# Exploring a nanobody's interface with Symbiodinium p47

The surface this nanobody covered was mostly loop: a proline-rich stretch running into a short helix, with exposed backbone and a scattering of charged side chains. It belongs to the NSFL1 cofactor p47 from Symbiodinium, possibly represented here by just one domain. Nothing was tested at the bench, so every structure and every effect on binding is a model's prediction.

Target sequence: MVRFLYAGFPALFLAEVARCTDSVAFARAVDATKPKTKIQIRFHDGTRKAQEFNEDHTVGDLRAFCAQCVGGQAMTIMGGFPPKPIADDQLTLKDAGLLNAAVTVKPA

Starting nanobody: DVQLQASGGGSVQAGGSLRLSCVASQNIYDFSVMGWYRQVPGSQRERVALINDRGTSYAGSVEGRFTISRDNAKNSIYLQMNNLKPEDSAVYYCRALGYGSYWGQGTQVTVSS

This is the structural model for those sequences.
């Protein structure tokens, strides 16, 4: 899905949105034959993105996707209500309690 | 400075039961995930059971026999282990995840034939 907007938009806005929509090559592709989940991601600049993953994707996969959206800036993944940090990139999204969840991405 | 104190290990014959306890030094509501791992000498630590705000998960080898639970008032999690088998013998470690990953000292479980 391409989310790039036409050339008349401010460069900063286009860069952030375009990186989120263009960060395809380095994430493990969603496998349509496995259980899927949708995660609502809130970035610290107020940008929101719903992104589909497999349930056996990891917190590290989620972090890599988010890093593409924020230009590689170090970040903390906060999940649940209230939001709590999750310091293990090897956990699956299922084991981390993030299936169909909202997450907040904060600068590290 | 999170401390986790695991207890309840011991020796039991196959088919028996044990209950492990893990007491945290702080409010366990603040952790995103808590759980139990186990390790036999020469192997990597393996996930046994995890608990988070959405529910629980188990390794396939223990599902139906082990139950993880949480008591926020006692800052504790528990692992009820039923129908124990010799292959369940290991050192069991309690773990908590927050801003870091924290481990208890472990408790030995030995299941004899």
């Amino acid at each position: 899905m391409v989310r790039f907007l036409y050339a008349g938009f401010p460069a900063l806005f286009l860069a952030e949105v375009a990186r989120c929509t263009d960060s395809v090559a380095f994430a493990r592709a969603v496998d349509a034959t496995k259980p899927k989940t949708k995660i609502q991601i809130r970035f610290h600049d107020g940008t929101r993105k719903a992104q589909e993953f497999n349930e056996d994707h990891t917190v590290g996969d989620l972090r890599a996707f988010c890093a593409q959206c924020v230009g590689g800036q170090a970040m903390t993944i906060m999940g649940g209500f209230p939001p709590k940090p999750i310091a293990d990139d090897q956990l699956t999204l299922k084991d981390a309690g993030l299936l169909n969840a909202a997450v907040t991405v904060k600068p590290a | 400075d999170v401390q986790l104190q695991a207890s309840g290990g011991g020796s039991v014959q196959a088919g028996g039961s044990l209950r492990l306890s893990c007491v945290a030094s702080q409010n366990i509501y603040d952790f995103s995930v808590m759980g139990w791992y186990r390790q036999v000498p020469g192997s990597q630590r393996e996930r046994v059971a995890l608990i988070n705000d959405r529910g629980t998960s188990y390794a396939g080898s223990v599902e139906g026999r082990f139950t993880i639970s949480r008591d926020n008032a006692k800052n504790s999690i528990y692992l009820q282990m039923n129908n124990l088998k010799p292959e369940d013998s290991a050192v069991y470690y309690c773990r908590a995840l927050g801003y870091g990953s924290y481990w208890g000292q472990g408790t030995q479980v030995t299941v004899s034939s």

Residues are numbered sequentially along each chain, without an antibody numbering scheme. The binder's CDR1 lay along target P82 to P85, CDR2 met the helix around target D95, and CDR3 reached target A87 and D88. Framework R47 formed a salt bridge with target D95.

A script chose the mutations, all in the binder. Each mutant was built on the running best, compared with it, and dropped unless noted otherwise.

## S32P/R54L

In CDR1, S32 hydrogen-bonded to the backbone of target P85. In CDR2, R54 lay against target G97 and A101 and hydrogen-bonded to the backbone of target L99.

With S32P/R54L, the binder was predicted to bind much less strongly, and the model could not place it reliably. Neither new side chain can donate a hydrogen bond, so either mutation may have removed an anchor.

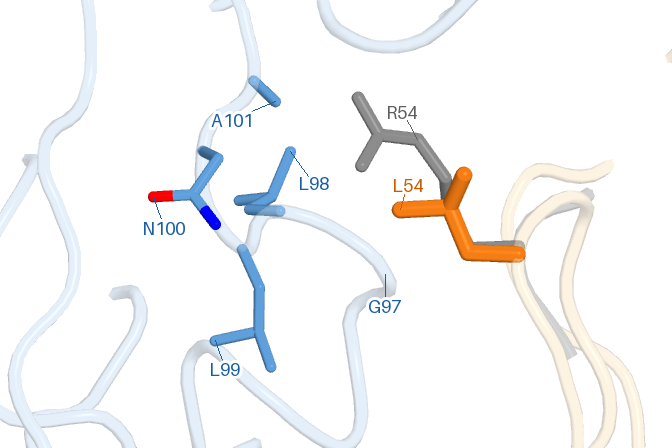
R54L near target G97, L99 and A101, with the old side chain in gray, the new one in orange and target residues in blue. Each close-up shows one of several predicted models, with close polar atoms joined by dashes; the text counts only contacts that most of the models share.

## S32G/G98W

This pair changed S32 again, along with CDR3's G98, which shared a backbone-to-backbone hydrogen bond with target A87.

When S32G/G98W was introduced, predicted binding weakened sharply and no dependable pose emerged. Losing the serine hydroxyl or accommodating a bulky indole could have been responsible.

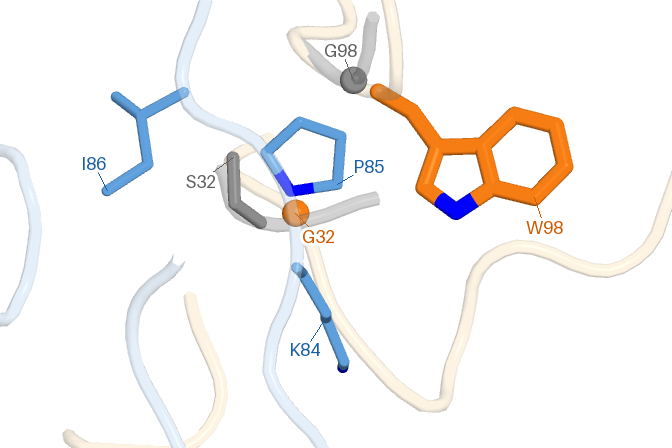
G98W and S32G, overlaid on the earlier design's pose, near target K84, P85 and I86.

## Y99D

The binder's Y99, in CDR3, rested on target P85.

The computed affinity with Y99D trailed that of the running best. Aspartate only grazed target P85 and A87. Aromatic rings pack well against proline, and a short, charged side chain was probably a poor substitute.

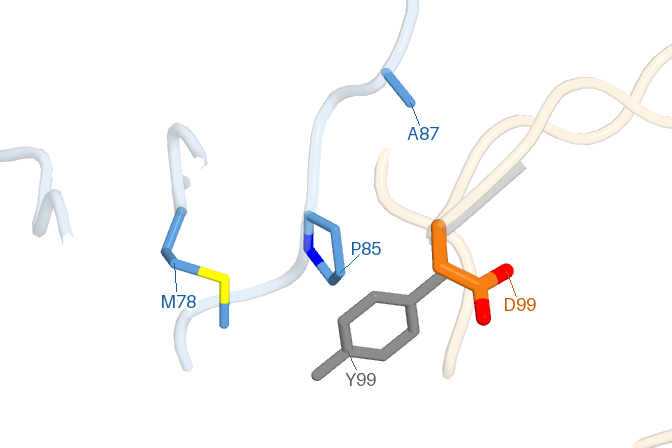
Y99D beside target M78, P85 and A87.

## D53W

In CDR2, D53 formed a salt bridge with target K84.

Predicted binding with D53W improved, and this mutant became the running best. Tryptophan settled against target G80 and F81 and hydrogen-bonded to the backbone of target G97, although binder V33 lost contact with target A96. An exposed salt bridge often contributes little, so covering nonpolar surface with a ring that also donates a hydrogen bond was plausibly a good trade.

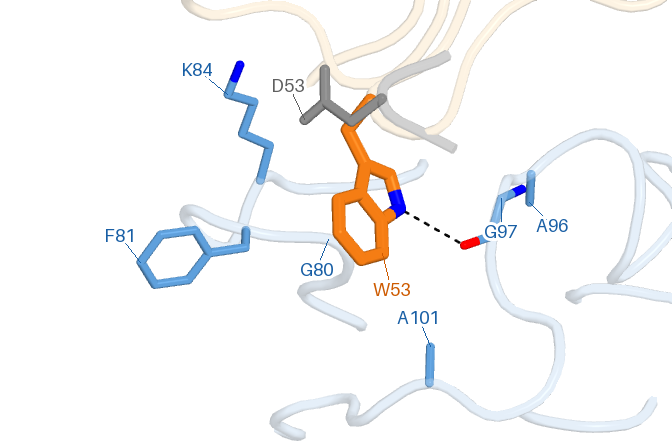
D53W among target G80, F81, K84 and G97.

## R54K/S57T

Binder R54 still touched target G97 and bonded to the backbone of target L99. Further along CDR2, S57 hydrogen-bonded to target D95.

Carrying R54K/S57T, the nanobody was probably a stronger binder, according to the model, and both mutations joined D53W in the running best. Lysine kept the backbone bond. Threonine kept the bond to target D95 and added packing against it and target K94, while binder W53 gained packing on target G97. Threonine's extra methyl group may have helped, though the pair changed together.

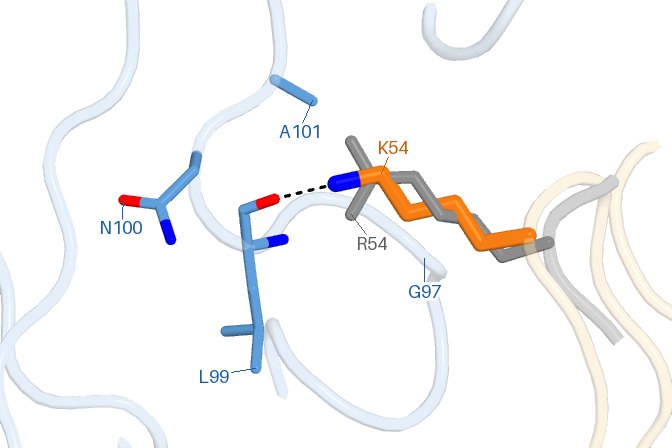
R54K near target G97, L99, N100 and A101.

## Y99I

The tyrosine resting on target P85 was next exchanged for isoleucine.

With Y99I, the binder was expected to bind less strongly. Isoleucine still packed against the proline, but binder G98 lost its backbone bond to target A87. Together with Y99D, this suggested that the position needed tyrosine's shape, with hydrophobicity alone falling short.

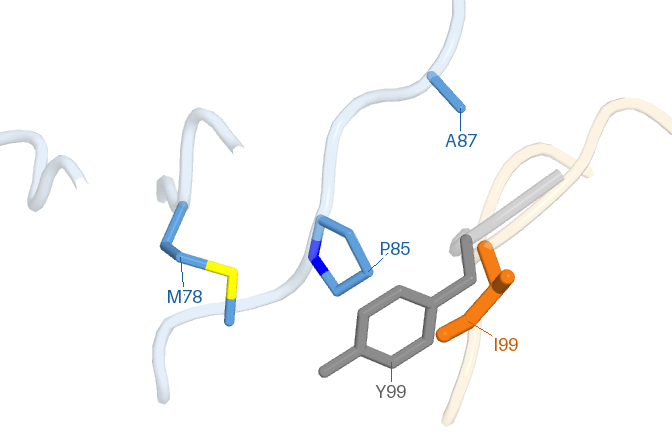
Y99I beside target M78, P85 and A87.

## Y29D

In CDR1, Y29 leaned on target P82 and made a backbone hydrogen bond with target K84.

When Y29D was introduced, predicted binding was essentially unchanged. The contact with target P82 disappeared while the backbone bond survived, so the ring apparently contributed little.

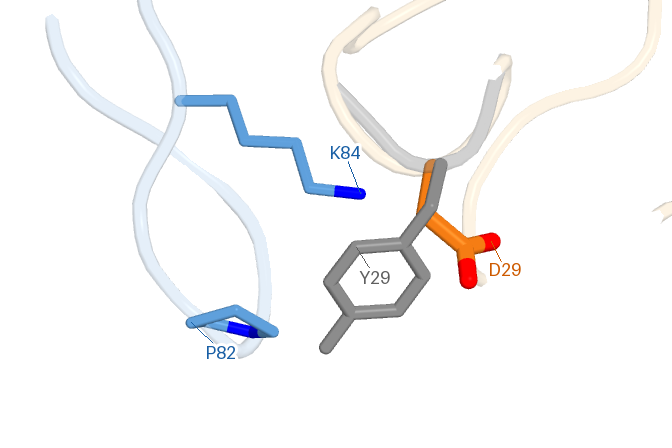
Y29D next to target P82 and K84.

## K54R/G98L

Binder K54 bonded to the backbone of target L99, and binder G98 to that of target A87.

The modelled affinity with K54R/G98L roughly equalled that of the running best. Arginine kept lysine's bond. Leucine gave up the bond to target A87 but packed against target P85, and binder S32 lost its packing on target K84. The gains and losses may have cancelled.

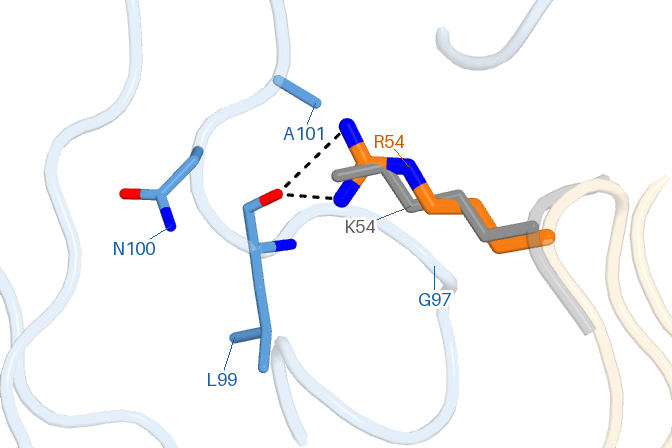
K54R near target G97, L99, N100 and A101.

## Y29P/L50M

Binder Y29, on target P82 and K84, changed together with CDR2's L50, which sat against target D95.

Computed binding with Y29P/L50M worsened greatly. Proline kept the backbone bond but not the contact with target P82, and methionine still touched target D95. Binder T57 lost its packing on that aspartate, while binder V33 gained contact with target L91. These modest shifts do not explain so large a drop.

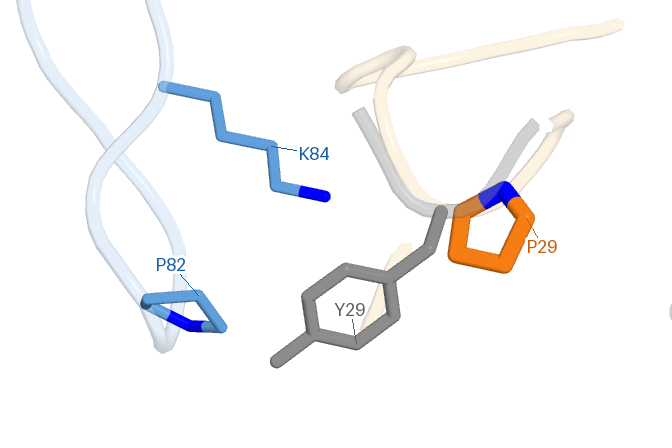
Y29P next to target P82 and K84.

## T57V/L97R

Binder T57 packed against target K94 and D95 and hydrogen-bonded to the latter. In CDR3, L97 lay against target D88.

Carrying T57V/L97R, the nanobody was predicted to be a far weaker binder, with no trustworthy pose. Valine has threonine's shape without its hydroxyl, so it cannot make the same bond. Arginine may also have crowded CDR3, despite the nearby negative charge.

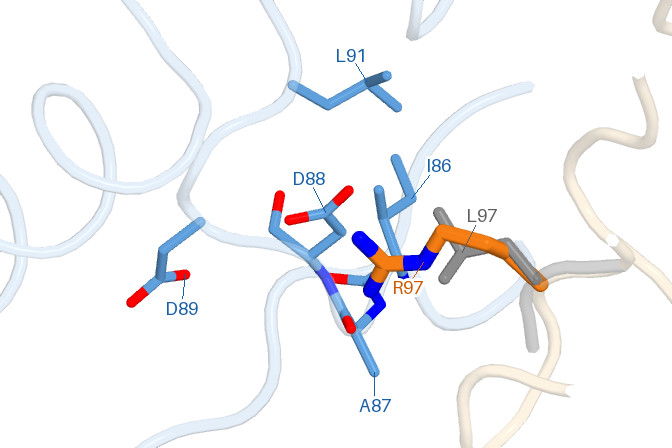
L97R, overlaid on the earlier design's pose, near target A87, D88, D89 and L91.

## S32T/Y99F

Binder S32 touched target K84 and bonded to the backbone of target P85, the residue on which binder Y99 rested.

With S32T/Y99F, the binder was predicted to bind much less strongly. Threonine kept the hydrogen bond and phenylalanine kept the proline contact, but packing was lost between position 32 and target K84, and between binder R95 and target D88. The contacts hardly account for the size of the effect, and neither conservative mutation can be singled out.

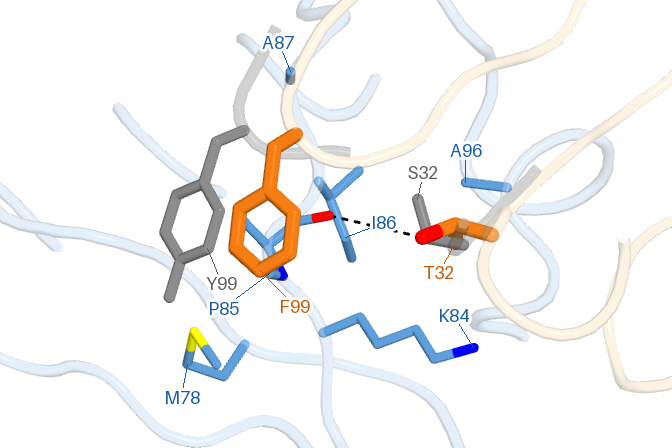
S32T and Y99F around target K84, P85, I86 and A87.

## K54G/G98Y

These mutations replaced the binder residues that bonded to the backbones of target L99 and A87, respectively.

When K54G/G98Y was introduced, modelled binding fell steeply. Neither new residue held a consistent contact with the target, and binder S32 lost its bond to target P85. Losing hydrogen bonds in every CDR probably loosened the whole interface.

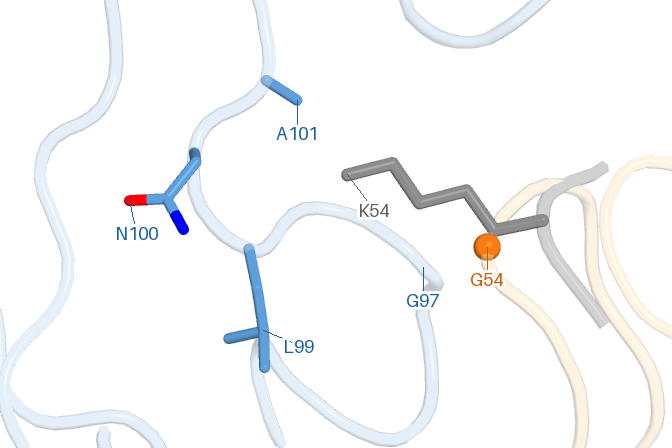
K54G near target G97, L99, N100 and A101.

## T57K/R95H

Binder T57 bonded to target D95, while CDR3's R95 packed against target D88 and formed a salt bridge with it.

The predicted affinity with T57K/R95H lagged far behind that of the running best, and the binding pose became uncertain. Lysine may have been too long for threonine's place, and histidine, shorter than arginine and mostly neutral, was unlikely to sustain the salt bridge.

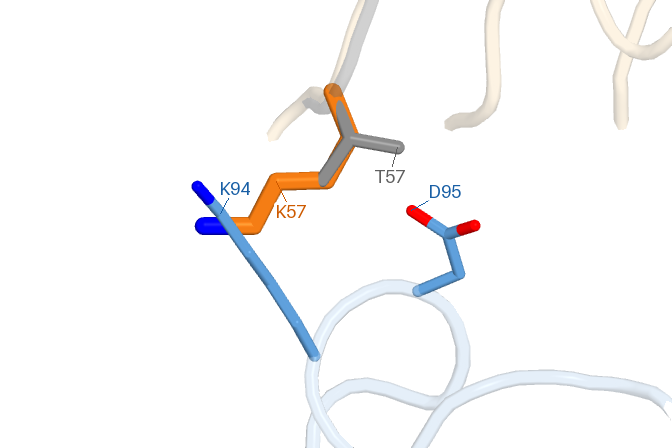
T57K, overlaid on the earlier design's pose, beside target K94 and D95.

## F31L/R95H

Here the arginine paired with target D88 changed alongside CDR1's F31, which only brushed target K84.

Predicted binding with F31L/R95H worsened dramatically, again without a reliable pose. Seeing this in both R95H mutants pointed toward the salt bridge, although R95H was never tried alone and F31 might have supported its own loop.

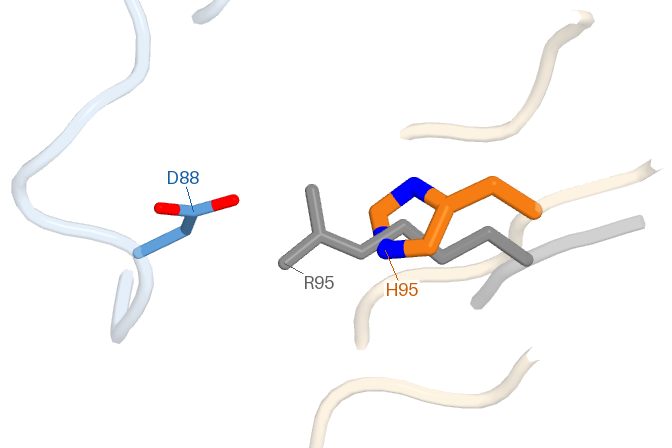
R95H beside target D88.

## Y29V/N52H

Binder Y29 contacted target P82 and K84. In CDR2, N52 bonded to the backbone of target D95 and packed against target A96 and G97.

Carrying Y29V/N52H, the nanobody probably bound no differently, according to the model. Valine kept only the backbone bond to target K84, and histidine kept only the packing. Binder V33 regained target A96, while binder W53 lost its packing on target G97. Asparagine's hydrogen bond seemed dispensable in this combination.

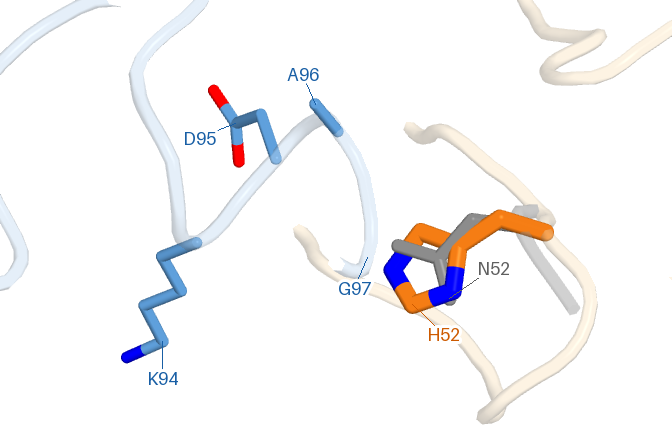
N52H against target K94, D95, A96 and G97.

## D30K/G98M

In CDR1, D30 made only glancing contact with target K84. Binder G98 held its backbone bond to target A87.

With D30K/G98M, the binder was expected to bind about as strongly as before. Lysine stayed marginal, which may explain why reversing the charge was tolerated. Methionine traded the backbone bond for packing on target P85, and binder N52 gained a bond to the backbone of target K94.

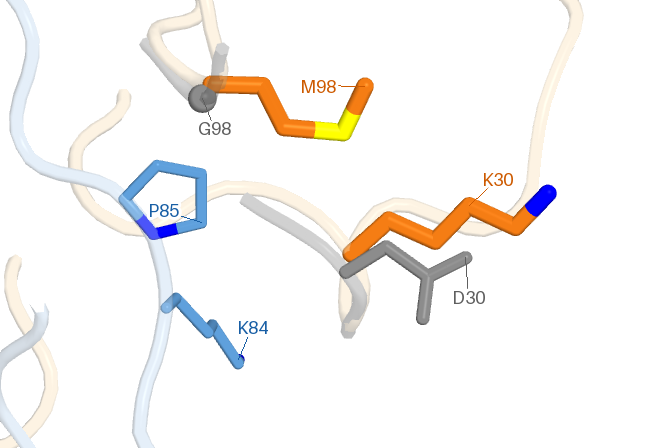
G98M and D30K near target K84 and P85.

## G98L

This time the glycine bonded to target A87 became leucine with no accompanying mutation.

When G98L was introduced, computed binding stayed essentially the same. Packing on target P85 again replaced the backbone bond, apparently an even exchange. Since K54R/G98L had also been neutral, lysine and arginine looked interchangeable at position 54, hinting that S57T drove the earlier gain.

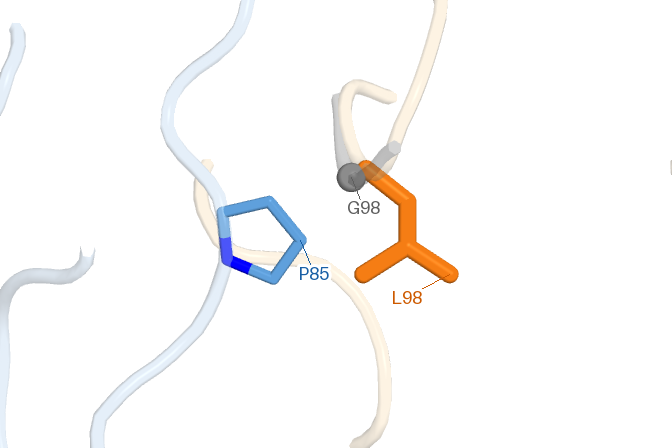
G98L beside target P85.

## Y29G/G98D

Both binder positions made backbone hydrogen bonds, Y29 with target K84 and G98 with target A87. The tyrosine also covered target P82.

The modelled affinity with Y29G/G98D fell far short of the running best's, and no convincing pose was found. Glycine may have made CDR1 too flexible, or the new aspartate may have been repelled by target D88.

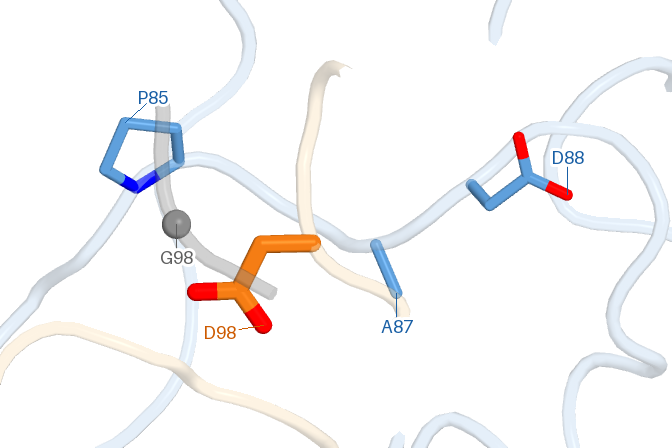
G98D near target P85, A87 and D88.

## L97T/G98S

These CDR3 neighbors met adjacent target residues: L97 packed against target D88, and G98 bonded to target A87.

Predicted binding with L97T/G98S improved, making this mutant the running best. Threonine kept the packing and added a hydrogen bond to the backbone of target D88, while serine preserved the bond to target A87. Binder Y29, V33 and Y99 gained packing on target K84, L91 and T76, respectively. Binder T57 lost its packing on target K94, as did binder R95 on target D88, though the salt bridge remained. Small polar residues may have seated CDR3 better along the exposed backbone, but neither mutation was tried alone.

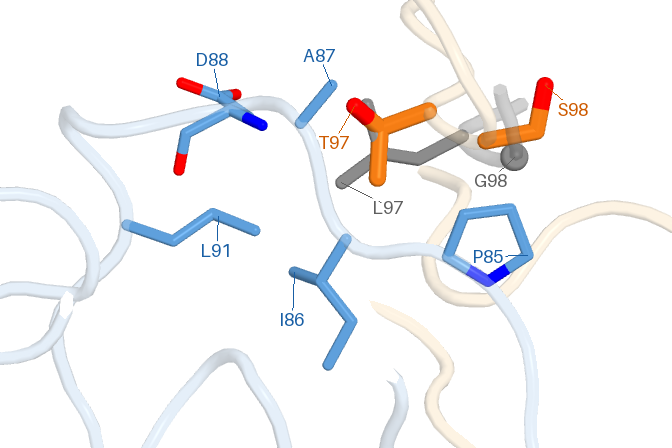
L97T and G98S along target P85, A87, D88 and L91.

## The resulting nanobody

The overall best carried D53W/R54K/S57T/L97T/G98S. It was predicted to bind far better than the starting design, with a confidently modelled interface.

Final nanobody: DVQLQASGGGSVQAGGSLRLSCVASQNIYDFSVMGWYRQVPGSQRERVALINWKGTTYAGSVEGRFTISRDNAKNSIYLQMNNLKPEDSAVYYCRATSYGSYWGQGTQVTVSS

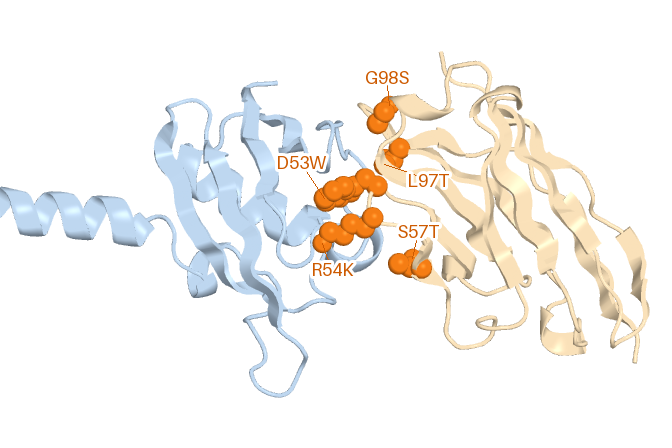
The whole final complex, with the target in pale blue, the binder in pale orange and side chains that differ from the start as orange spheres.

## What this target wants from a binder

The predictions favored hydrogen bonds to the target's exposed backbone, supported by well-placed rings. The clearest single gain came from tryptophan at binder position 53, covering target G80 and F81. Tyrosine was preferred at binder position 99, against target P85. For backbone bonds, the model favored serine at binder position 32, lysine or arginine at 54, and threonine and serine together at 97 and 98.

The target's aspartates appeared to be the other anchors. Target D88 paired with binder R95, while target D95 took a salt bridge from binder R47, which was never varied, and a hydrogen bond from a small hydroxyl side chain at binder position 57, probably best supplied by threonine.

There was some latitude at binder positions 29, 30 and 52, and position 98 tolerated leucine or methionine. The predictions argued against aspartate or isoleucine at binder position 99. On the less certain evidence of paired mutations, they also discouraged replacing S32 or R95, removing the charge at 54 or the hydroxyl at 57, placing proline or glycine at 29, and putting an aromatic ring or aspartate at 98.